Residue replacements in a minibinder against a Cuniculiplasma N-acetyltransferase domain-containing protein

The target was an N-acetyltransferase domain-containing protein from Cuniculiplasma.

Target sequence: MQREELQEHVVRRIEPYEIKRAMEISQKSLSERYSRDLMMEIYQGWPDGFIVYSVRDRIFGFLAGKKVTQSEARILMLATEEKYRSLGIGGEIIENFIQTCQIYGFITVRLEVRTDNRRGIEFYQRHGFMVTSILRNYYSDGSDAYVMWKQLV

Starting binder sequence: EADMAELFDKYSGTIAKLSPENKKAYDAAKAEYRKKWPGVKSDEEEEALIAEFKRNLLKVLKKAEKEQQ

In silico complex, binder last:
Amino acid sequence: MQREELQEHVVRRIEPYEIKRAMEISQKSLSERYSRDLMMEIYQGWPDGFIVYSVRDRIFGFLAGKKVTQSEARILMLATEEKYRSLGIGGEIIENFIQTCQIYGFITVRLEVRTDNRRGIEFYQRHGFMVTSILRNYYSDGSDAYVMWKQLV
Amino acid sequence: EADMAELFDKYSGTIAKLSPENKKAYDAAKAEYRKKWPGVKSDEEEEALIAEFKRNLLKVLKKAEKEQQ
Repeated sequence: MQREELQEHVVRRIEPYEIKRAMEISQKSLSERYSRDLMMEIYQGWPDGFIVYSVRDRIFGFLAGKKVTQSEARILMLATEEKYRSLGIGGEIIENFIQTCQIYGFITVRLEVRTDNRRGIEFYQRHGFMVTSILRNYYSDGSDAYVMWKQLV
Repeated sequence: EADMAELFDKYSGTIAKLSPENKKAYDAAKAEYRKKWPGVKSDEEEEALIAEFKRNLLKVLKKAEKEQQ
């Protein structure tokens, strides 16, 4: 996929038939494994919060979000296809999600990220998230997580 | 399990050049899937719906590919 073809992209909510591909992207990109059934459950809980970056119905990245309370949303997963990282795909996805959260009236957005994922932490910081706390032994391999928050209002 | 990603990948060039008539048929196949999906109650029904959807898309894309040659 050439950069010029990415100008034809659409950032939109996922279709149910795309969930298998999102699972495949996540398995290559994230340290935690997420089953297709879990992703379908996330989708059914809030379809508008499950967002993809698509060109000609092929997806190259996604964000899976969840409503925690009426005022707080959570990013559960954000992944892009490895060969297309650093092309702004993740940034377009997260900014679309933030706009969706604002439309839904959310006040804050929360996420967890591995403390050793410097690239991910810097990415979220560029999008207005701040580290607020640490969760010890949060991941299945015993690794710690930072909790990061973005104030929307 | 049906793999929709392989279909979209294989036909990416054809999809980019769909005529207005073929784009309408392509979009109609997607709309039919969306209409039926809420009625799916089992993994078997979902797999059957995806297989039907793939067949419907392939009919449109094979026709379009032939017309573009």

All structures and binding effects were predicted by computation, and none was measured.

The first mutant, F8K/I15D, was predicted to destabilize the complex severely. In the parent, initially the starting binder, F8 and I15 of helix 1 lay against the target, F8 on Y17 and D57, and I15 on R56. The mutant could not be placed reliably, possibly because charged side chains suited these nonpolar contacts poorly.

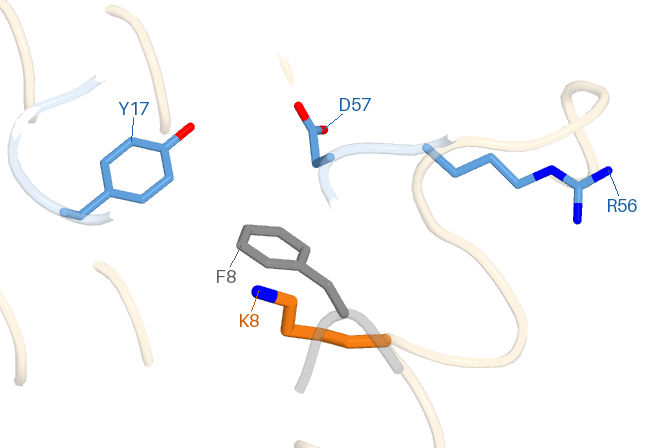
F8K overlaid on the parent's pose near target Y17, R56 and D57, with the old side chain gray, the new one orange and target residues blue. Here and below, any dashes link polar atoms that lie close in one sampled model; the discussion ignores those that don't recur across predictions.

Y33K was predicted to be very harmful, leaving the binding position uncertain. The parent's Y33, in helix 2, rested on target P16 and Y17 and hydrogen-bonded to the Y17 backbone. A flexible, charged lysine was probably a poor substitute for the ring on this hydrophobic patch.

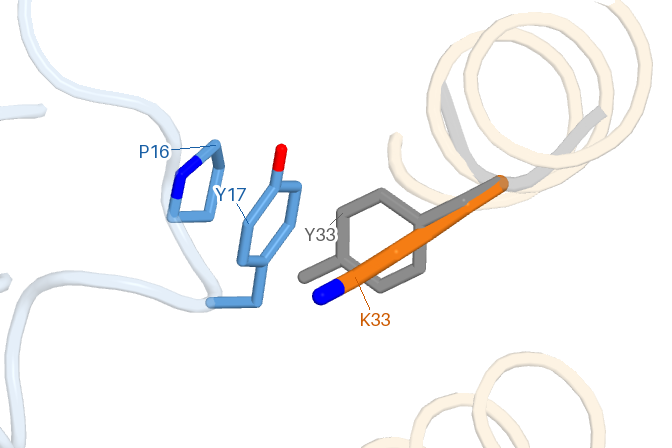
Y33K overlaid on the parent's pose near target P16 and Y17.

For D3Y/F8Y/K30R, the prediction was strong destabilization, with no dependable binding mode. Binder D3 had made no consistent contact, whereas F8 touched target Y17 and D57, and binder K30 formed a salt bridge with D57. The added hydroxyl at position 8 or the bulkier cation at 30 may have fitted badly, but the replacements were not separated.

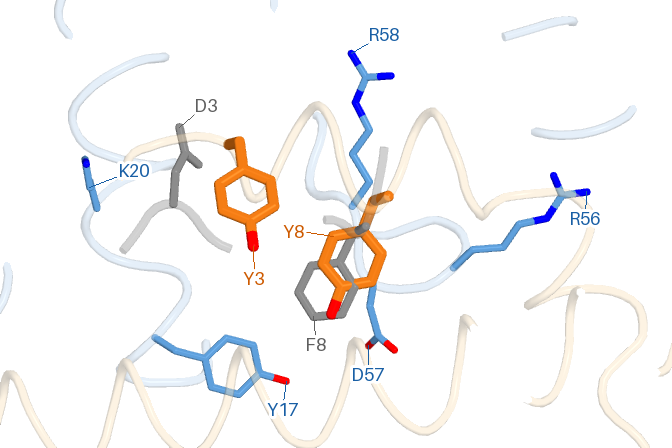
F8Y and D3Y overlaid on the parent's pose near target Y17, K20, R56, D57 and R58.

K30Q alone was predicted to be highly harmful, and its placement was unresolved. Neutral glutamine could not reproduce the salt bridge from helix 2 to target D57, suggesting that this charge pair helped to position the binder.

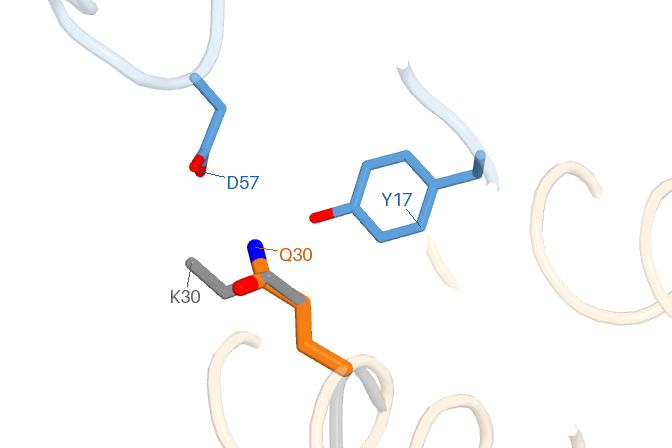
K30Q overlaid on the parent's pose near target Y17 and D57.

E1Y/A2W/Y26L was predicted to destabilize the complex greatly and gave no reliable arrangement. At the binder's N-terminus, E1 had only grazed target K20 and R36, and A2 only K20, while Y26 of helix 2 lay against target D57 and hydrogen-bonded to it. Either the loss of that hydroxyl or the bulky terminal rings could have been responsible.

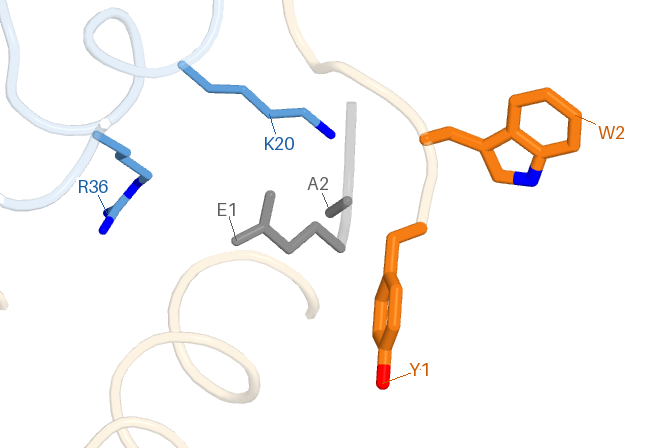
E1Y and A2W overlaid on the parent's pose near target K20 and R36.

Large predicted harm came from D9R, whose position on the target was undefined. The parent's D9, in helix 1, had contacted target R58 and formed a salt bridge with it. Reversing the charge presumably turned attraction into repulsion.

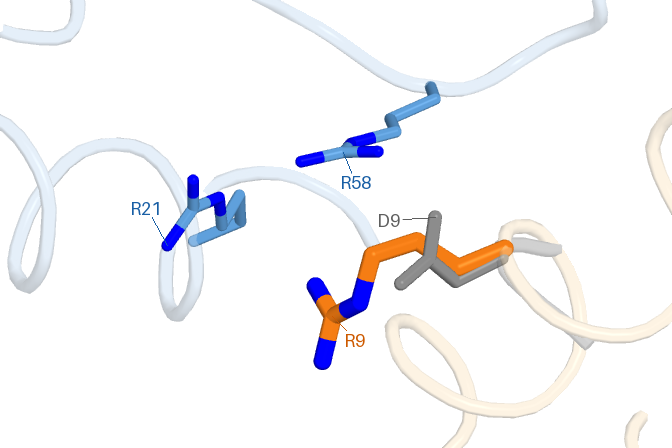
D9R overlaid on the parent's pose near target R21 and R58.

E1A/K30R was predicted to be very harmful and could not be positioned with confidence. Binder E1 had been peripheral, while K30 paired with target D57. Arginine kept the charge, so its shape may have been unsuitable, although an effect of E1A was not excluded.

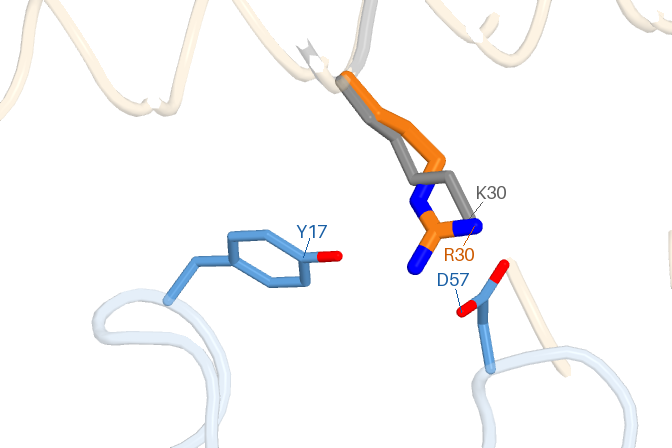
K30R overlaid on the parent's pose near target Y17 and D57.

F53L was predicted to stabilize the complex, and this mutant became the parent. Both side chains at this helix 3 position rested against target Y17. The smaller leucine may have fitted better, but the unchanged contact did not explain the gain.

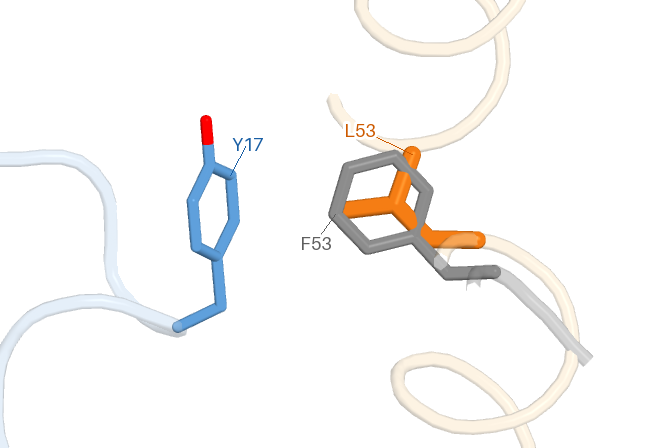
F53L beside target Y17.

D9A/Y26F/D43E was predicted to destabilize the complex markedly. Binder A9 still touched target R58 but lacked the salt bridge, and F26 still touched target D57 but lacked the hydrogen bond. In helix 3, binder D43 had paired with target R36, whereas E43 found no lasting partner. Together, these losses suggested that nonpolar contact could not stand in for the polar interactions.

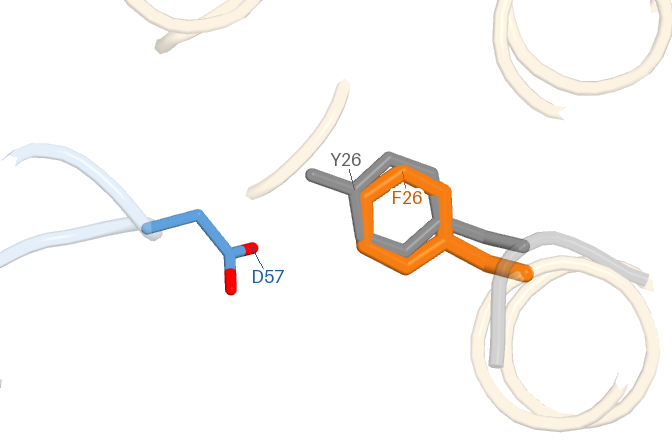
Y26F beside target D57.

Severe destabilization was predicted for F8Y/Y33F/I50L, which had no trustworthy placement. The parent's F8, Y33 and I50 all touched target Y17, with F8 also reaching D57 and R58, and Y33 reaching P16. Phenylalanine at 33 lacked the hydroxyl to bond with the Y17 backbone. Since each replacement was conservative, the fit around Y17 appeared to be exacting.

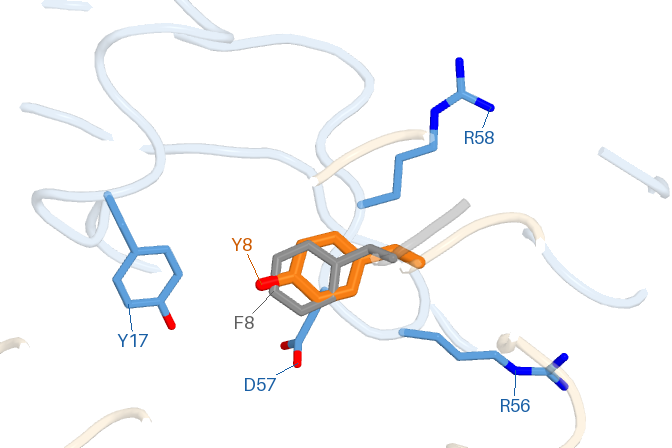
F8Y near target Y17, R56, D57 and R58.

S42T was predicted to be harmless but offered no clear benefit, so it was not kept. Neither side chain in this binder loop engaged the target consistently.

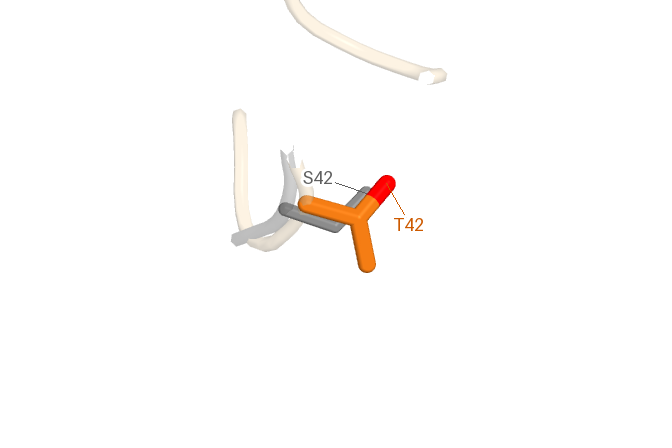
S42T, with no target residue close enough to be drawn.

A5G/K23L/W37Y was predicted to be helpful and became the new parent. Binder position 5 still only brushed target R21, and position 23 stayed out of contact. At 37, in helix 2, tyrosine kept tryptophan's contact with target P16 but lost that with M40. Elsewhere, binder D3 and D9 gained salt bridges to target K20 and R21, respectively, although D3 also approached the like-charged target E24. A small shift of the binder may have allowed these pairs, but no single replacement could be credited.

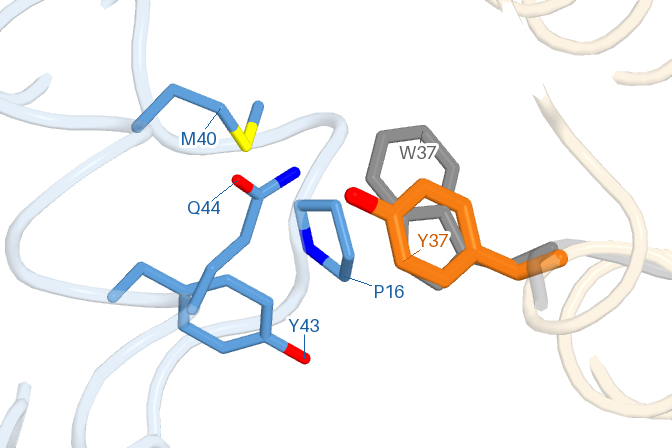
W37Y near target P16, M40, Y43 and Q44.

K62E was predicted to leave stability essentially unchanged and was not retained. This helix 3 position had no persistent target contact with either charge.

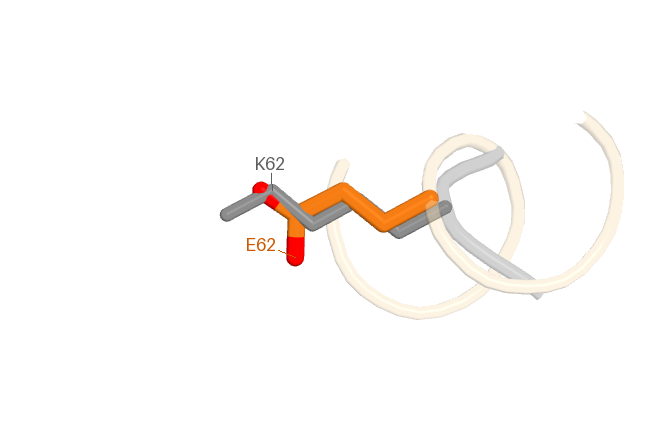
K62E, with no target residue close enough to be drawn.

Stabilization was predicted for D43K/E47K, which was carried forward as the parent. Binder D43 had by then been lying near the like-charged target D37, and K43 formed a salt bridge with that residue instead. Position 47 made no regular contact before or after. Exchanging repulsion for attraction at 43 was the likelier explanation, though it was not tested alone.

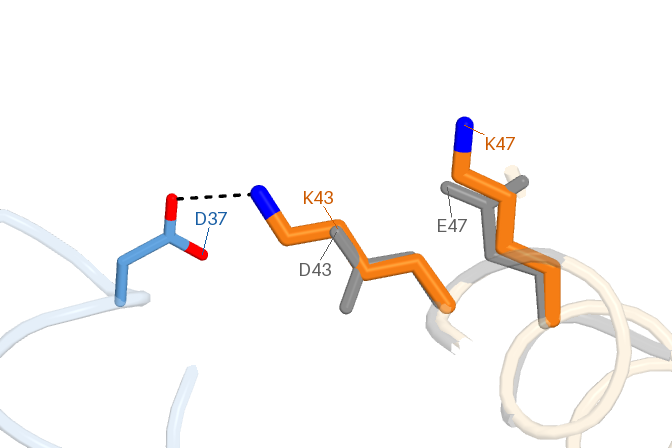
D43K and E47K with target D37.

E1Y/E46A was predicted to be strongly harmful, with an indeterminate binding position. In this parent, both E1 and the helix 3 residue E46 formed salt bridges with target R36. Removing both carboxylates probably deprived that arginine of its binder partners.

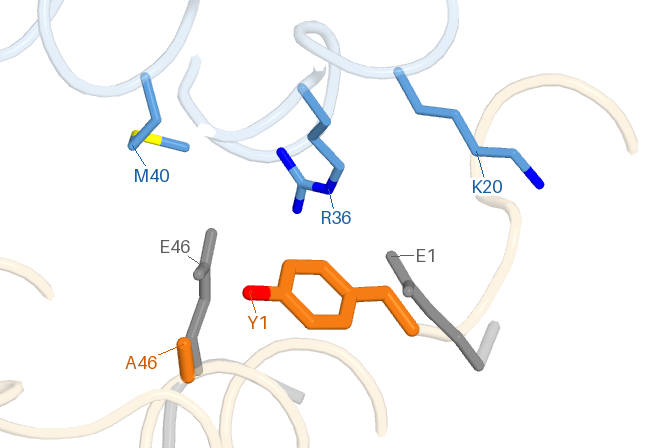
E1Y and E46A overlaid on the parent's pose near target K20, R36 and M40.

D3S/Y26H/E46R was predicted to destabilize the complex. Binder S3 escaped the like charge of target E24 but merely touched K20, where D3 had made a salt bridge. H26 preserved the hydrogen bond to target D57 without tyrosine's broader contact. R46 only skimmed target M40 and Q44, and the bridges to target R36 from binder positions 46 and 1 both disappeared. The lost charge pairs plausibly outweighed the relief near E24.

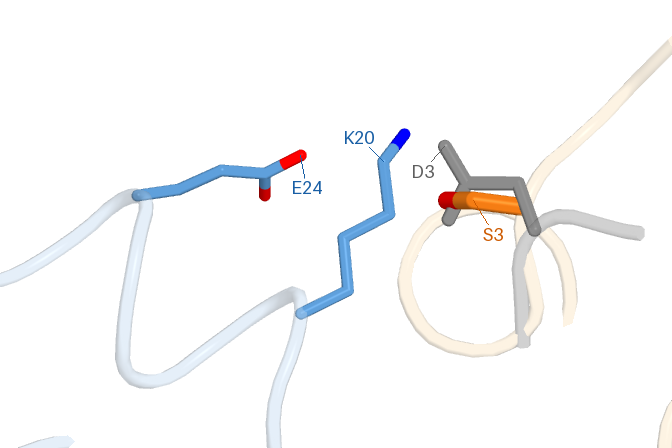
D3S near target K20 and E24.

The prediction for Y33L/R34T was that it would be harmful. Binder L33 still lay on target P16 and Y17, but T34 offered only a hydrogen bond to target E15, where R34 had supplied close contact and a salt bridge. Binder K30 gained contact with Y17, and Y37 a hydrogen bond to target Q44, while binder M4 left Y17. These gains apparently did not make up for the smaller side chains and lost charge.

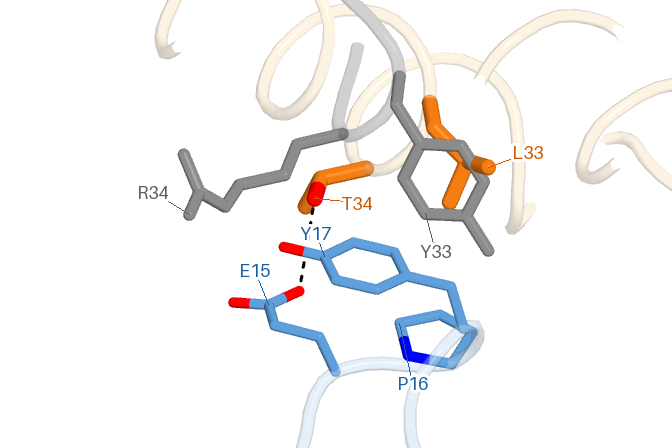
Y33L and R34T near target E15, P16 and Y17.

F8K/I50V/L53F was predicted to destabilize the complex sharply and yielded no credible placement. The parent's F8 and L53 had rested on target Y17, F8 also on D57, while I50 made only glancing contact with Y17 and R36. The mutant put a charge into this hydrophobic cluster and reversed the helpful F53L, either of which could have contributed.

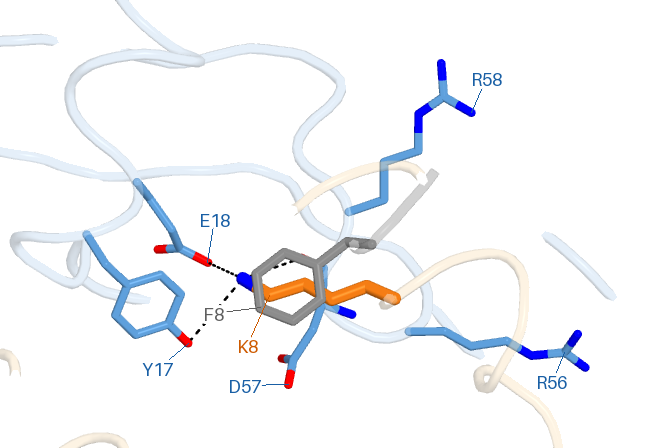
F8K overlaid on the parent's pose near target Y17, E18, R56, D57 and R58.

The best design carried A5G/K23L/W37Y/D43K/E47K/F53L. It was predicted to form a far more stable complex than the starting binder, with a confidently modelled interface.

Final binder sequence: EADMGELFDKYSGTIAKLSPENLKAYDAAKAEYRKKYPGVKSKEEEKALIAELKRNLLKVLKKAEKEQQ

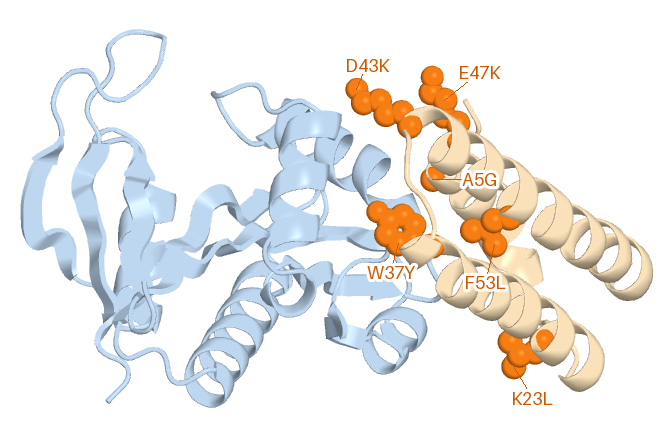
The final complex, with the target pale blue, the binder pale orange and side chains that differ from the start as orange spheres.

Overall, the predictions favored a hydrophobic cluster on target P16 and Y17, supplied by binder M4, F8, Y33, Y37 and L53, with leucine preferred to phenylalanine at 53. Binder I15 and A16 added nonpolar contact with target R56, and target D57 was best served by lysine at 30 and a hydrogen-bonding tyrosine at 26. Around this core, the favored design matched charges, with acidic binder residues at 1 and 46 for target R36, at 3 for K20 and at 9 for R21 and R58, and basic ones at 34 for target E15 and at 43 for D37.

The predictions most clearly disfavored lysine at 33, glutamine at 30 and arginine at 9. Evidence from combined replacements also argued against lysine or tyrosine at 8, arginine at 30 and removing the acidic partners of target R36. The replacements at binder positions 42 and 62, away from the interface, made little predicted difference.